# Side-chain changes in a minibinder for a clostridial PilT domain protein

The target is a PilT protein domain protein from Clostridia.

Target sequence: MSLSGKIAVDANVILSAVIGGKAGRIFREATALEFVTVPAILDEVKKYLPVLAKKKGLSLGLMRSVLDLLPLTIASEETYADFLDQARVQVGNRDPDDVPLLALALSLACPVWSNDDDLKGLAEVKVYTTAELLAKRNTLIG

Starting binder: DEEERRERLLELADEAVEKMKNAKNREEVFRILEEYEEKIREEAGDDDDLFDQIMAQVELVVEYLIRFRLQ

Folding the sequences together gives this model.
Amino acid sequence: MSLSGKIAVDANVILSAVIGGKAGRIFREATALEFVTVPAILDEVKKYLPVLAKKKGLSLGLMRSVLDLLPLTIASEETYADFLDQARVQVGNRDPDDVPLLALALSLACPVWSNDDDLKGLAEVKVYTTAELLAKRNTLIG
Amino acid sequence: DEEERRERLLELADEAVEKMKNAKNREEVFRILEEYEEKIREEAGDDDDLFDQIMAQVELVVEYLIRFRLQ
């Protein structure tokens, strides 16, 4: 089965891409996918970039440049607002910061791209890791 | 010393990328890359690992520019 269409993108895979990690291959090569996310995820990424740059000895400016160039579509709250309560129920005792991204995935009926194991247990949403997407990448080329 | 050299290298890399963002086409991006590779090589001296690390960051930005902005 080919994976195509929209995929909701978590902060940890965006961070991987901006430091030259394996997620970048998916962003550049999986042309059959449209990468969507929410403002809260982008805010989380921007919050951690300076710390990550210092830890890795990398240029914050270049990391910000990669972030700006990623093929991300940022959904407005109107897109997923009606699904926030359903997402909160599914998140349960997990990190409430995951609610907006999950609401987006529910609203678009699309999977989530994340390396967070906690999200793998969700009943209504398929979650793919970077490793899983890389294994499928030949079917993701448009 | 090493910290000062890294800072100068990162400044060169930032400068290269700022020029590349204003480039009109892929040829201009590659010309800027070649110019700054020479500057970065000179600043890094014999430290091949540091040179490679800095160049990898610049080349990562180039890859995204070519892929998504300068088709």

The complexes described here are computer models, and every binding outcome is a prediction drawn from them rather than a measurement.

## The target helix from Leu62 to Leu69

Step 1 applies p.Leu10Ile and p.Val61His to the starting binder, the first incumbent. Leu10, in the binder's first helix, lies against target Ser59; Val61, in its third, rests on target Leu62 and Ser65. The call for this pair is that predicted binding is down. Ile10 keeps its contact, while His61 trades target Leu62 for Val66 and Leu69 and hydrogen-bonds to Ser65. Binder Lys21 loses its own bond to that serine, so the histidine may simply displace an existing partner.

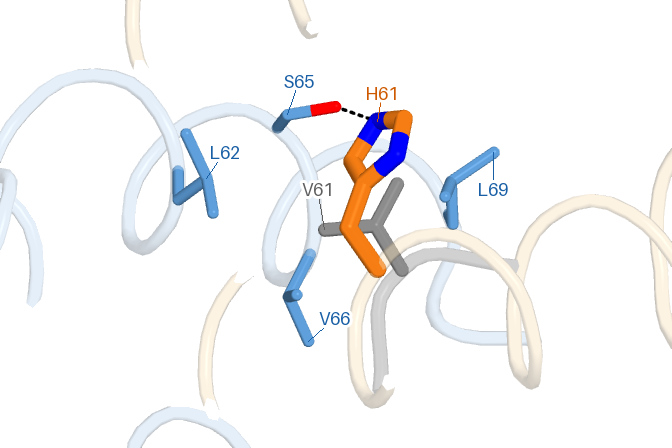
Close-up of p.Val61His with target Leu62, Ser65, Val66 and Leu69; the old side chain is gray, the new one orange and the target blue. These views use one predicted model apiece and draw its polar contacts as dashes; the text goes by what most predictions agree on, which may be fewer bonds.

Step 2 combines p.Leu10Arg, again beside target Ser59, with p.Phe68Ser, which replaces a ring lying on target Arg28 and Pro71. At a glance, the model suggests serious harm to binding. Arg10 still meets target Ser59, but Ser68 only grazes target Leu69. Loss of the ring's broad nonpolar surface is a likely cause.

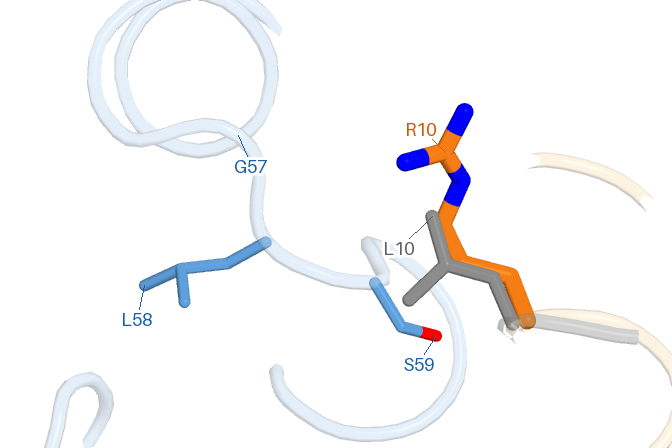
Close-up of p.Leu10Arg with target Gly57, Leu58 and Ser59.

Step 3 introduces p.Val61Trp and p.Phe68Trp, at the contacts with target Leu62 and Ser65 and with Arg28 and Pro71, respectively. The resulting binder is expected to be far inferior to the incumbent. The model cannot place it reliably, so no contacts explain the result, though crowding by the large rings is plausible.

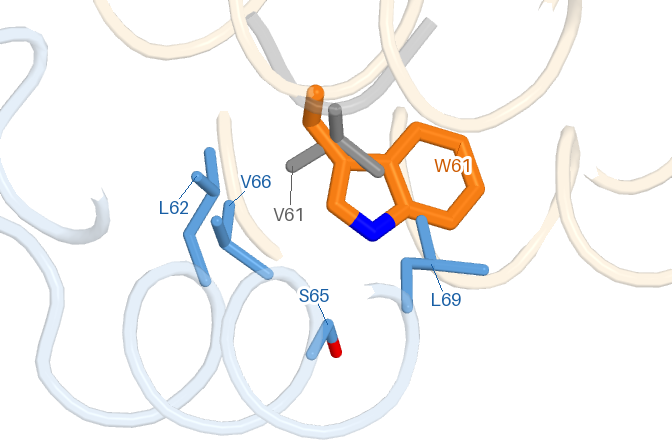
Close-up of p.Val61Trp with target Leu62, Ser65, Val66 and Leu69.

## Target Arg28 and the Ser59 loop

For step 4, consider p.Phe30Asn and p.Glu63Ala. Phe30, in the binder's second helix, makes no lasting target contact; Glu63, in the third, forms a salt bridge with target Arg28. Computed affinity is raised, and this design becomes the incumbent. Asn30 stays off the interface, Ala63 nestles against target Arg28, and binder Gln53 gains a hydrogen bond to the backbone of target Lys56. An exposed salt bridge may barely repay the cost of shedding water, though neither change is tested alone.

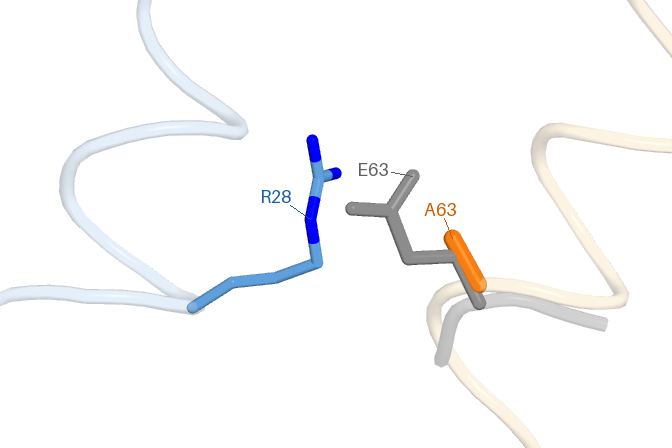
Close-up of p.Glu63Ala with target Arg28.

Step 5 makes p.Asp14Glu and p.Arg67Ala. Asp14 hydrogen-bonds to target Ser59 and touches Leu62; Arg67 lies along target Arg28 and bonds to its backbone. The prediction here is that binding is down. Glu14 preserves the aspartate's contacts, whereas Ala67 touches target Arg28 without bonding to it, making that missing bond the likelier cause.

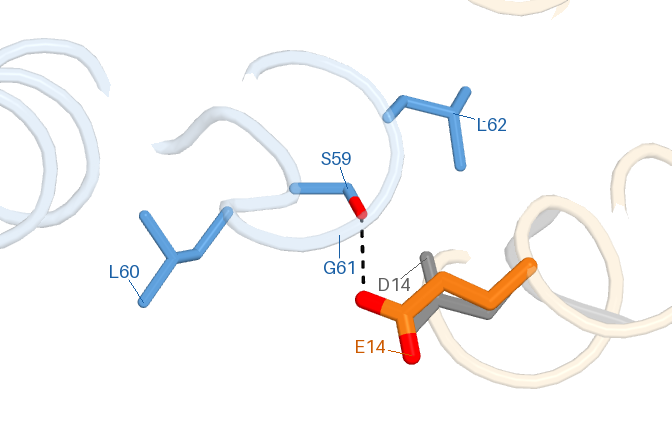
Close-up of p.Asp14Glu with target Ser59, Leu60, Gly61 and Leu62.

Step 6 pairs p.Gln57Met with p.Val58Phe. Gln57 bonds to the backbone of target Ser59 and contacts Leu58 and Leu62, while binder Val58 just brushes Leu62. The pair seems to hurt modelled binding badly. Met57 turns toward target Ile19 and Val66, Phe58 finds no steady partner, and contacts rearrange across the interface. Methionine cannot make the glutamine's hydrogen bond, which may hold the binder in register.

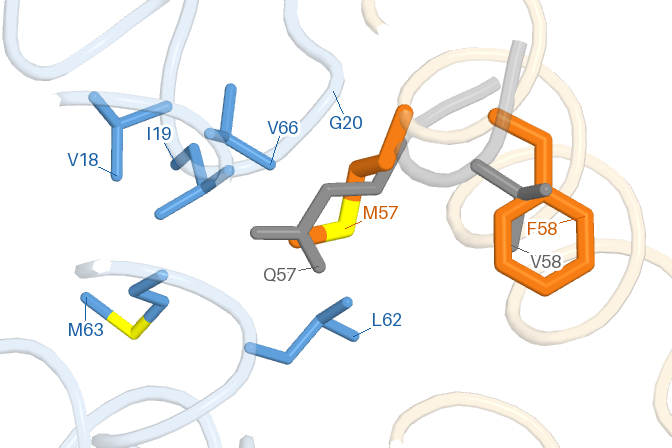
Close-up of p.Gln57Met and p.Val58Phe with target Ile19, Leu62 and Val66, the old binder overlaid on the new pose.

## The binder's first helix and the Pro71 edge

Step 7 brings p.Ala13Pro and p.Val17Pro to first-helix positions that both rest on target Leu62. The binder is predicted to be much inferior to the incumbent. Both prolines still touch that leucine, and salt bridges form to target Asp68, but binder Lys21 and Gln53 lose their hydrogen bonds. Proline lacks a backbone amide hydrogen, so helix distortion is probable.

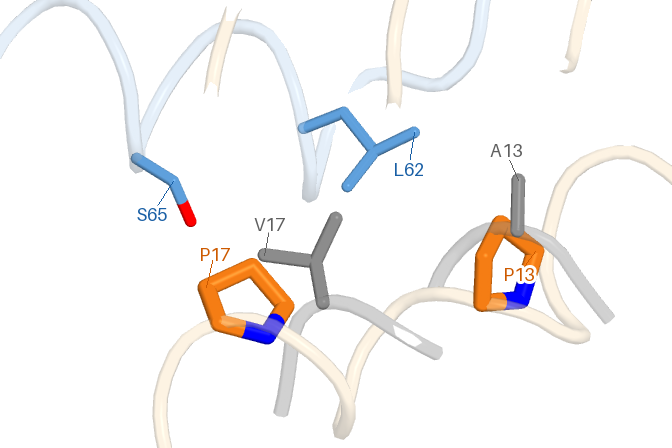
Close-up of p.Val17Pro and p.Ala13Pro with target Leu62 and Ser65.

In step 8, consider p.Leu10Val and p.Phe68Met. Leu10 now touches target Leu58 and Ser59, and Phe68 covers target Arg28 and Pro71. Expected affinity is greatly lowered. Val10 no longer reaches target Leu58; Met68 keeps the ring's partners, but binder Tyr64 loses its bond to target Arg28. A shorter branch and a flexible chain may both fit less snugly.

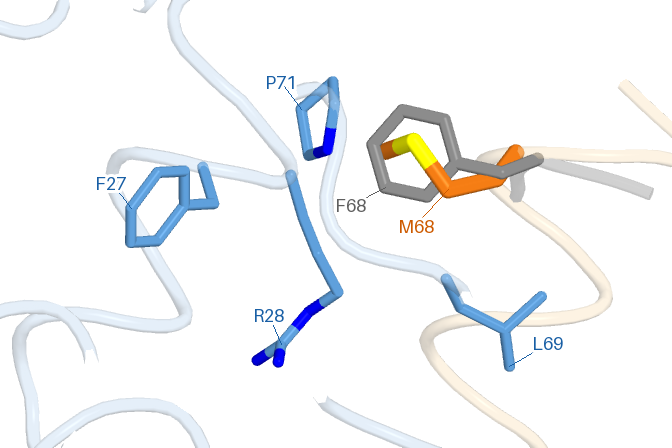
Close-up of p.Phe68Met with target Phe27, Arg28, Leu69 and Pro71.

## The face of the binder's third helix

Step 9 makes p.Gln53Phe and p.Leu60Asn. Gln53 bonds to the backbone of target Lys56, and Leu60 sits on target Gly20 and Val66. The computed verdict is that binding is up, and this design takes over as incumbent. Phe53 lies across target Gly57 and Leu58, while Asn60 hydrogen-bonds to the backbone of target Ala17. Each may suit its site, the ring covering a loop and the amide satisfying exposed backbone, but the credit cannot be divided.

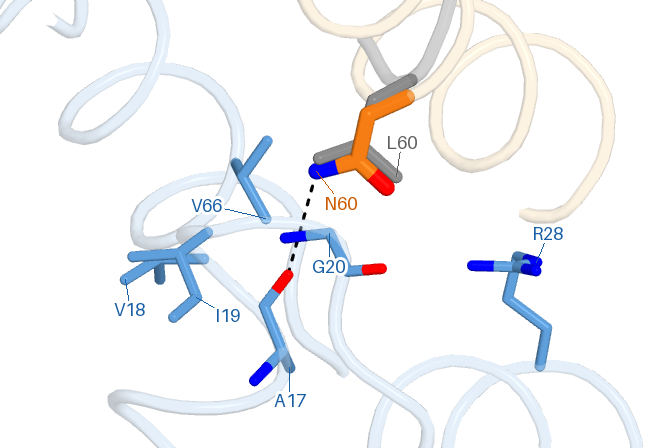
Close-up of p.Leu60Asn with target Ala17, Gly20, Arg28 and Val66.

Step 10 joins p.Asp14Glu, at the bond to target Ser59, with p.Tyr64Phe. Tyr64 hydrogen-bonds to target Arg28 and fits against Val66, Leu69 and Leu70. In the model the pair looks binding-neutral, and the incumbent stays. Glu14 keeps its bond; Phe64 gives up the hydroxyl but adds target Gly24 and Phe27 to its neighbours. Nonpolar packing seems to matter most here.

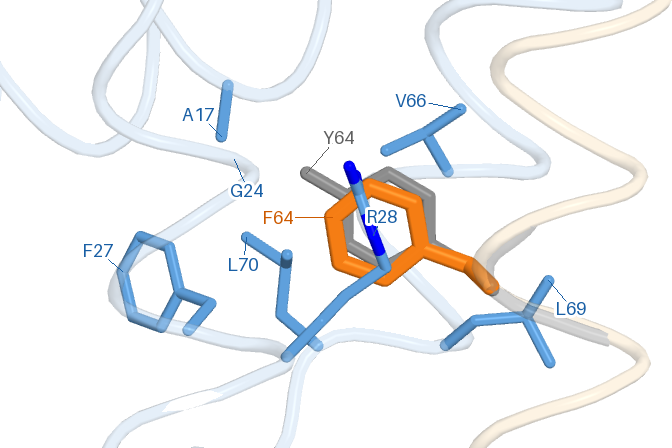
Close-up of p.Tyr64Phe with target Gly24, Phe27, Arg28, Val66, Leu69 and Leu70.

## Target Gly57 to Ser65

Step 11 introduces p.Ala13Tyr, against target Leu62, and p.Phe53Arg, over target Gly57 and Leu58. This presumably leaves the binder far inferior to the incumbent in predicted binding. Arg53 scarcely reaches target Gly57. Tyr13 spreads onto target Ser59, from which binder Leu10 and Asp14 lose their contacts. Both an uncovered loop and crowding could contribute.

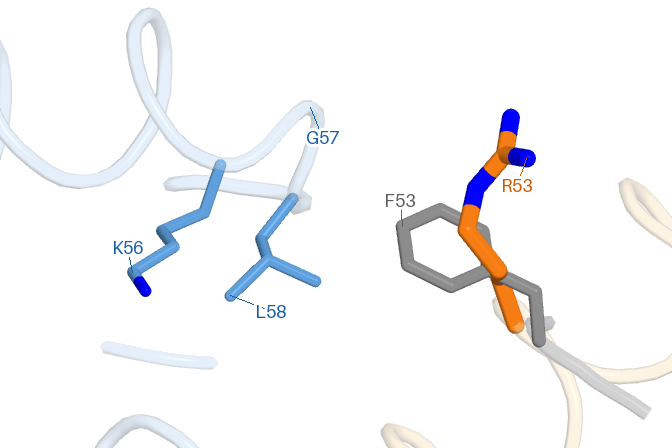
Close-up of p.Phe53Arg with target Lys56, Gly57 and Leu58.

For step 12, consider p.Asp14Glu with p.Lys21Leu, at residues that hydrogen-bond to target Ser59 and Ser65, respectively. Computed affinity is neither raised nor lowered appreciably, so the incumbent stands. Glu14 again holds its bond, while Leu21 only skims target Ser65 and Leu69. The lysine's bond appears dispensable, and the repeated tolerance of Glu14 points to p.Arg67Ala as the liability in step 5.

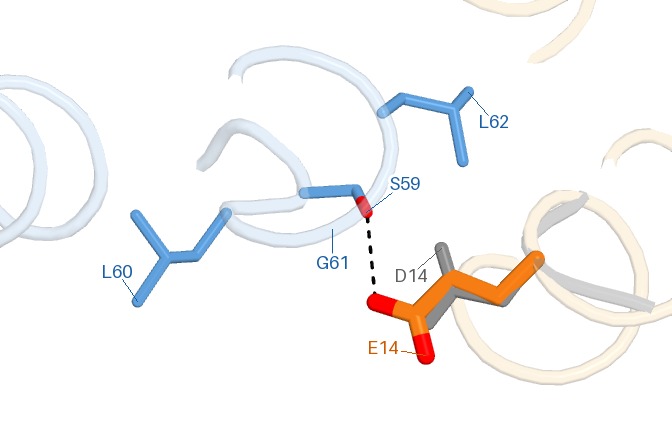
Close-up of p.Asp14Glu with target Ser59, Leu60, Gly61 and Leu62.

## The target backbone at Ala17

Step 13 makes p.Asn60Asp and p.Arg67Glu, replacing residues bonded to the backbone of target Ala17 and Arg28, respectively. The forecast is that binding is down. Asp60 forms a salt bridge with target Arg28, but both backbone bonds disappear. Carboxylates cannot donate hydrogen bonds, and the added charge attraction apparently fails to compensate.

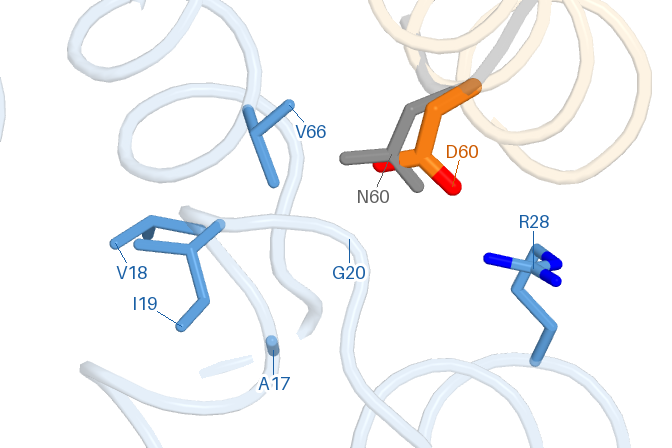
Close-up of p.Asn60Asp with target Ala17 and Arg28.

Step 14 combines p.Leu10His, beside target Ser59, with p.Asn60Leu, which restores the starting residue at the target Ala17 contact. These changes seem to hurt predicted binding. His10 gains a bond to the backbone of target Gly57; Leu60 returns to target Gly20 and Val66, without the Ala17 bond. This fits a preference for asparagine, although the histidine may share responsibility.

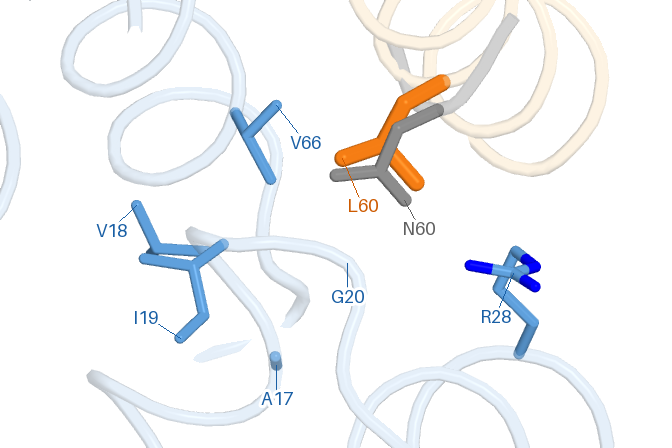
Close-up of p.Asn60Leu with target Ala17, Gly20 and Val66.

Step 15 applies p.Gln57Gly and p.Asn60Phe to residues bonded to the backbone of target Ser59 and Ala17. The binder is expected to fall well short of the incumbent. No dependable docked arrangement emerges, so the reason is conjecture: neither replacement offers a hydrogen-bonding side chain, and glycine tends to loosen a helix.

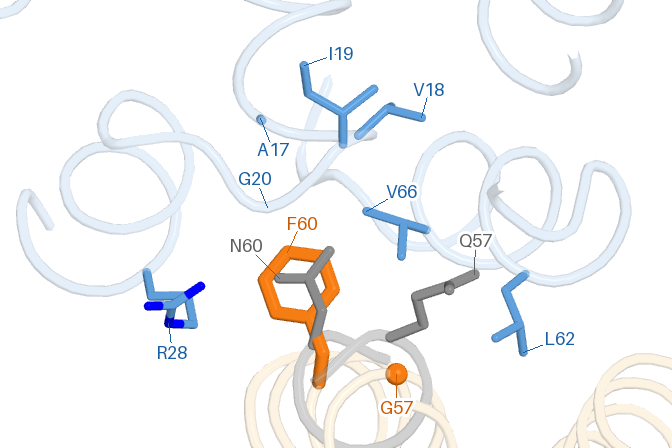
Close-up of p.Asn60Phe and p.Gln57Gly with target Ala17, Gly20, Leu62 and Val66.

## The surface between target Phe27 and Pro71

In step 16, consider p.Lys21Glu, at the bond to target Ser65, and p.Tyr64Glu, in the patch formed by target Arg28, Val66, Leu69 and Leu70. Modelled affinity is sharply lowered. Glu21 retains the serine bond. Glu64 pairs with target Arg28 but abandons Val66 and Leu70, probably a poor exchange on so nonpolar a surface.

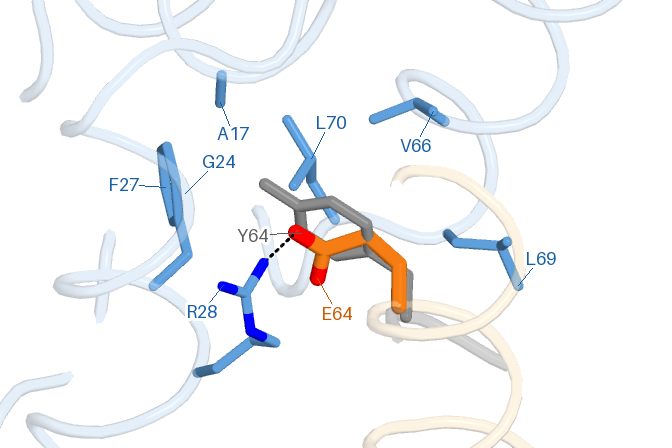
Close-up of p.Tyr64Glu with target Arg28, Val66, Leu69 and Leu70.

Step 17 makes p.Asp14Lys, where the binder meets target Ser59 and Leu62, and p.Phe68His, over target Arg28 and Pro71. The call is that predicted binding is far down. Lys14 loses the serine bond and hardly touches target Leu62. His68 keeps target Pro71 and bonds to the Phe27 backbone, but leaves Arg28. Either loss could matter.

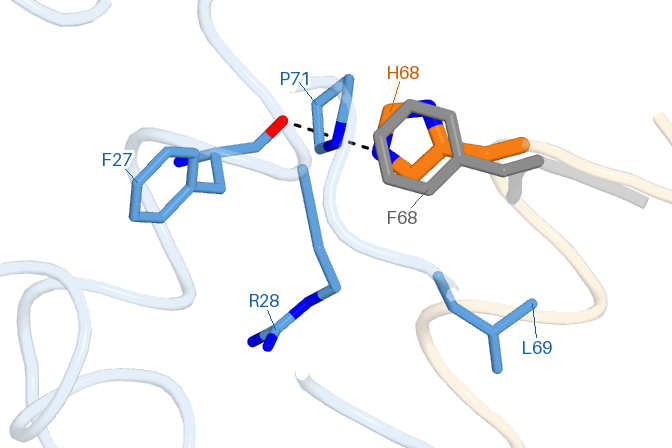
Close-up of p.Phe68His with target Phe27, Arg28, Leu69 and Pro71.

Step 18 pairs p.Ala13Ser, on target Leu62, with p.Tyr64Met, in the patch around target Val66 and Leu70. The changes seem binding-neutral in the model, leaving the incumbent in place. Ser13 keeps its contact, and Met64 covers the tyrosine's patch plus target Gly24. A nonpolar chain apparently serves here without being aromatic.

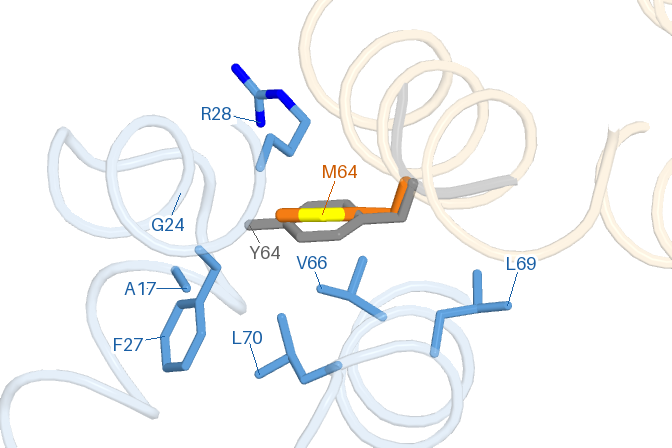
Close-up of p.Tyr64Met with target Gly24, Arg28, Val66, Leu69 and Leu70.

Step 19 introduces p.Tyr64Trp in that same patch and p.Arg67His at the bond to the target Arg28 backbone. The predicted result is a binder far inferior to the incumbent. Trp64 touches the whole patch and His67 keeps the bond, yet binder Asn60, Val61 and Ala63 lose contacts with target Ala17, Ser65 and Arg28, respectively. The larger ring may prop the helix away from the target.

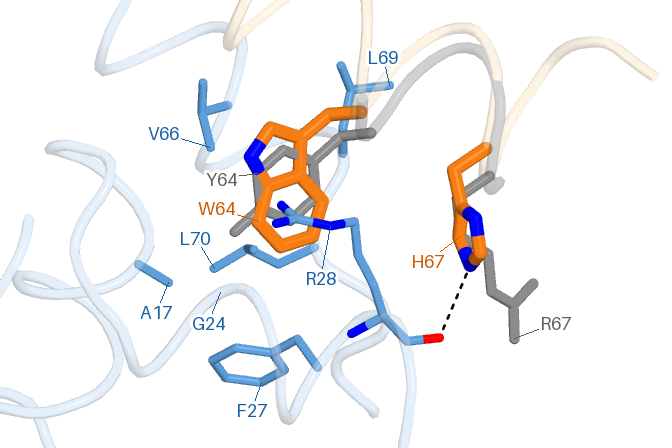
Close-up of p.Tyr64Trp and p.Arg67His with target Gly24, Phe27, Arg28, Val66, Leu69 and Leu70.

## What the predictions favor

The best design is that of step 9, carrying p.Phe30Asn, p.Gln53Phe, p.Leu60Asn and p.Glu63Ala. Its interface is modelled with confidence, and it is predicted to bind far better than the starting binder.

Final binder: DEEERRERLLELADEAVEKMKNAKNREEVNRILEEYEEKIREEAGDDDDLFDFIMAQVENVVAYLIRFRLQ

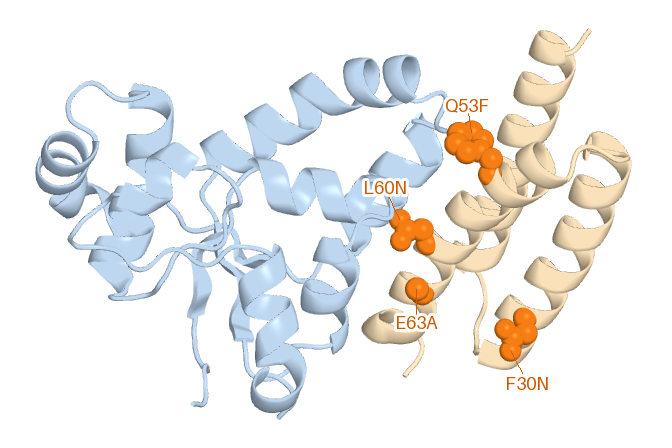
The final complex, with the target pale blue, the binder pale orange and side chains that differ from the start as orange spheres.

Because the changes come in pairs, each preference is an inference. The binder's third helix carries most of the interface. The predictions favor phenylalanine at binder position 53, over target Gly57 and Leu58, and at 68, over Arg28 and Pro71. Between them, they favor compact valine at 61, alanine at 63, and tyrosine, phenylalanine or methionine at 64 for the patch around target Val66 and Leu70. Binder Gln57, Asn60 and Arg67 supply hydrogen bonds to the target backbone at Ser59, Ala17 and Arg28.

On the first helix, the models favor leucine at binder position 10, a small residue at 13 and aspartate or glutamate at 14, while 21 tolerates leucine. They disfavor prolines in this helix, tryptophan along the third, and acidic side chains that reach target Arg28 at the expense of nonpolar packing or backbone hydrogen bonds.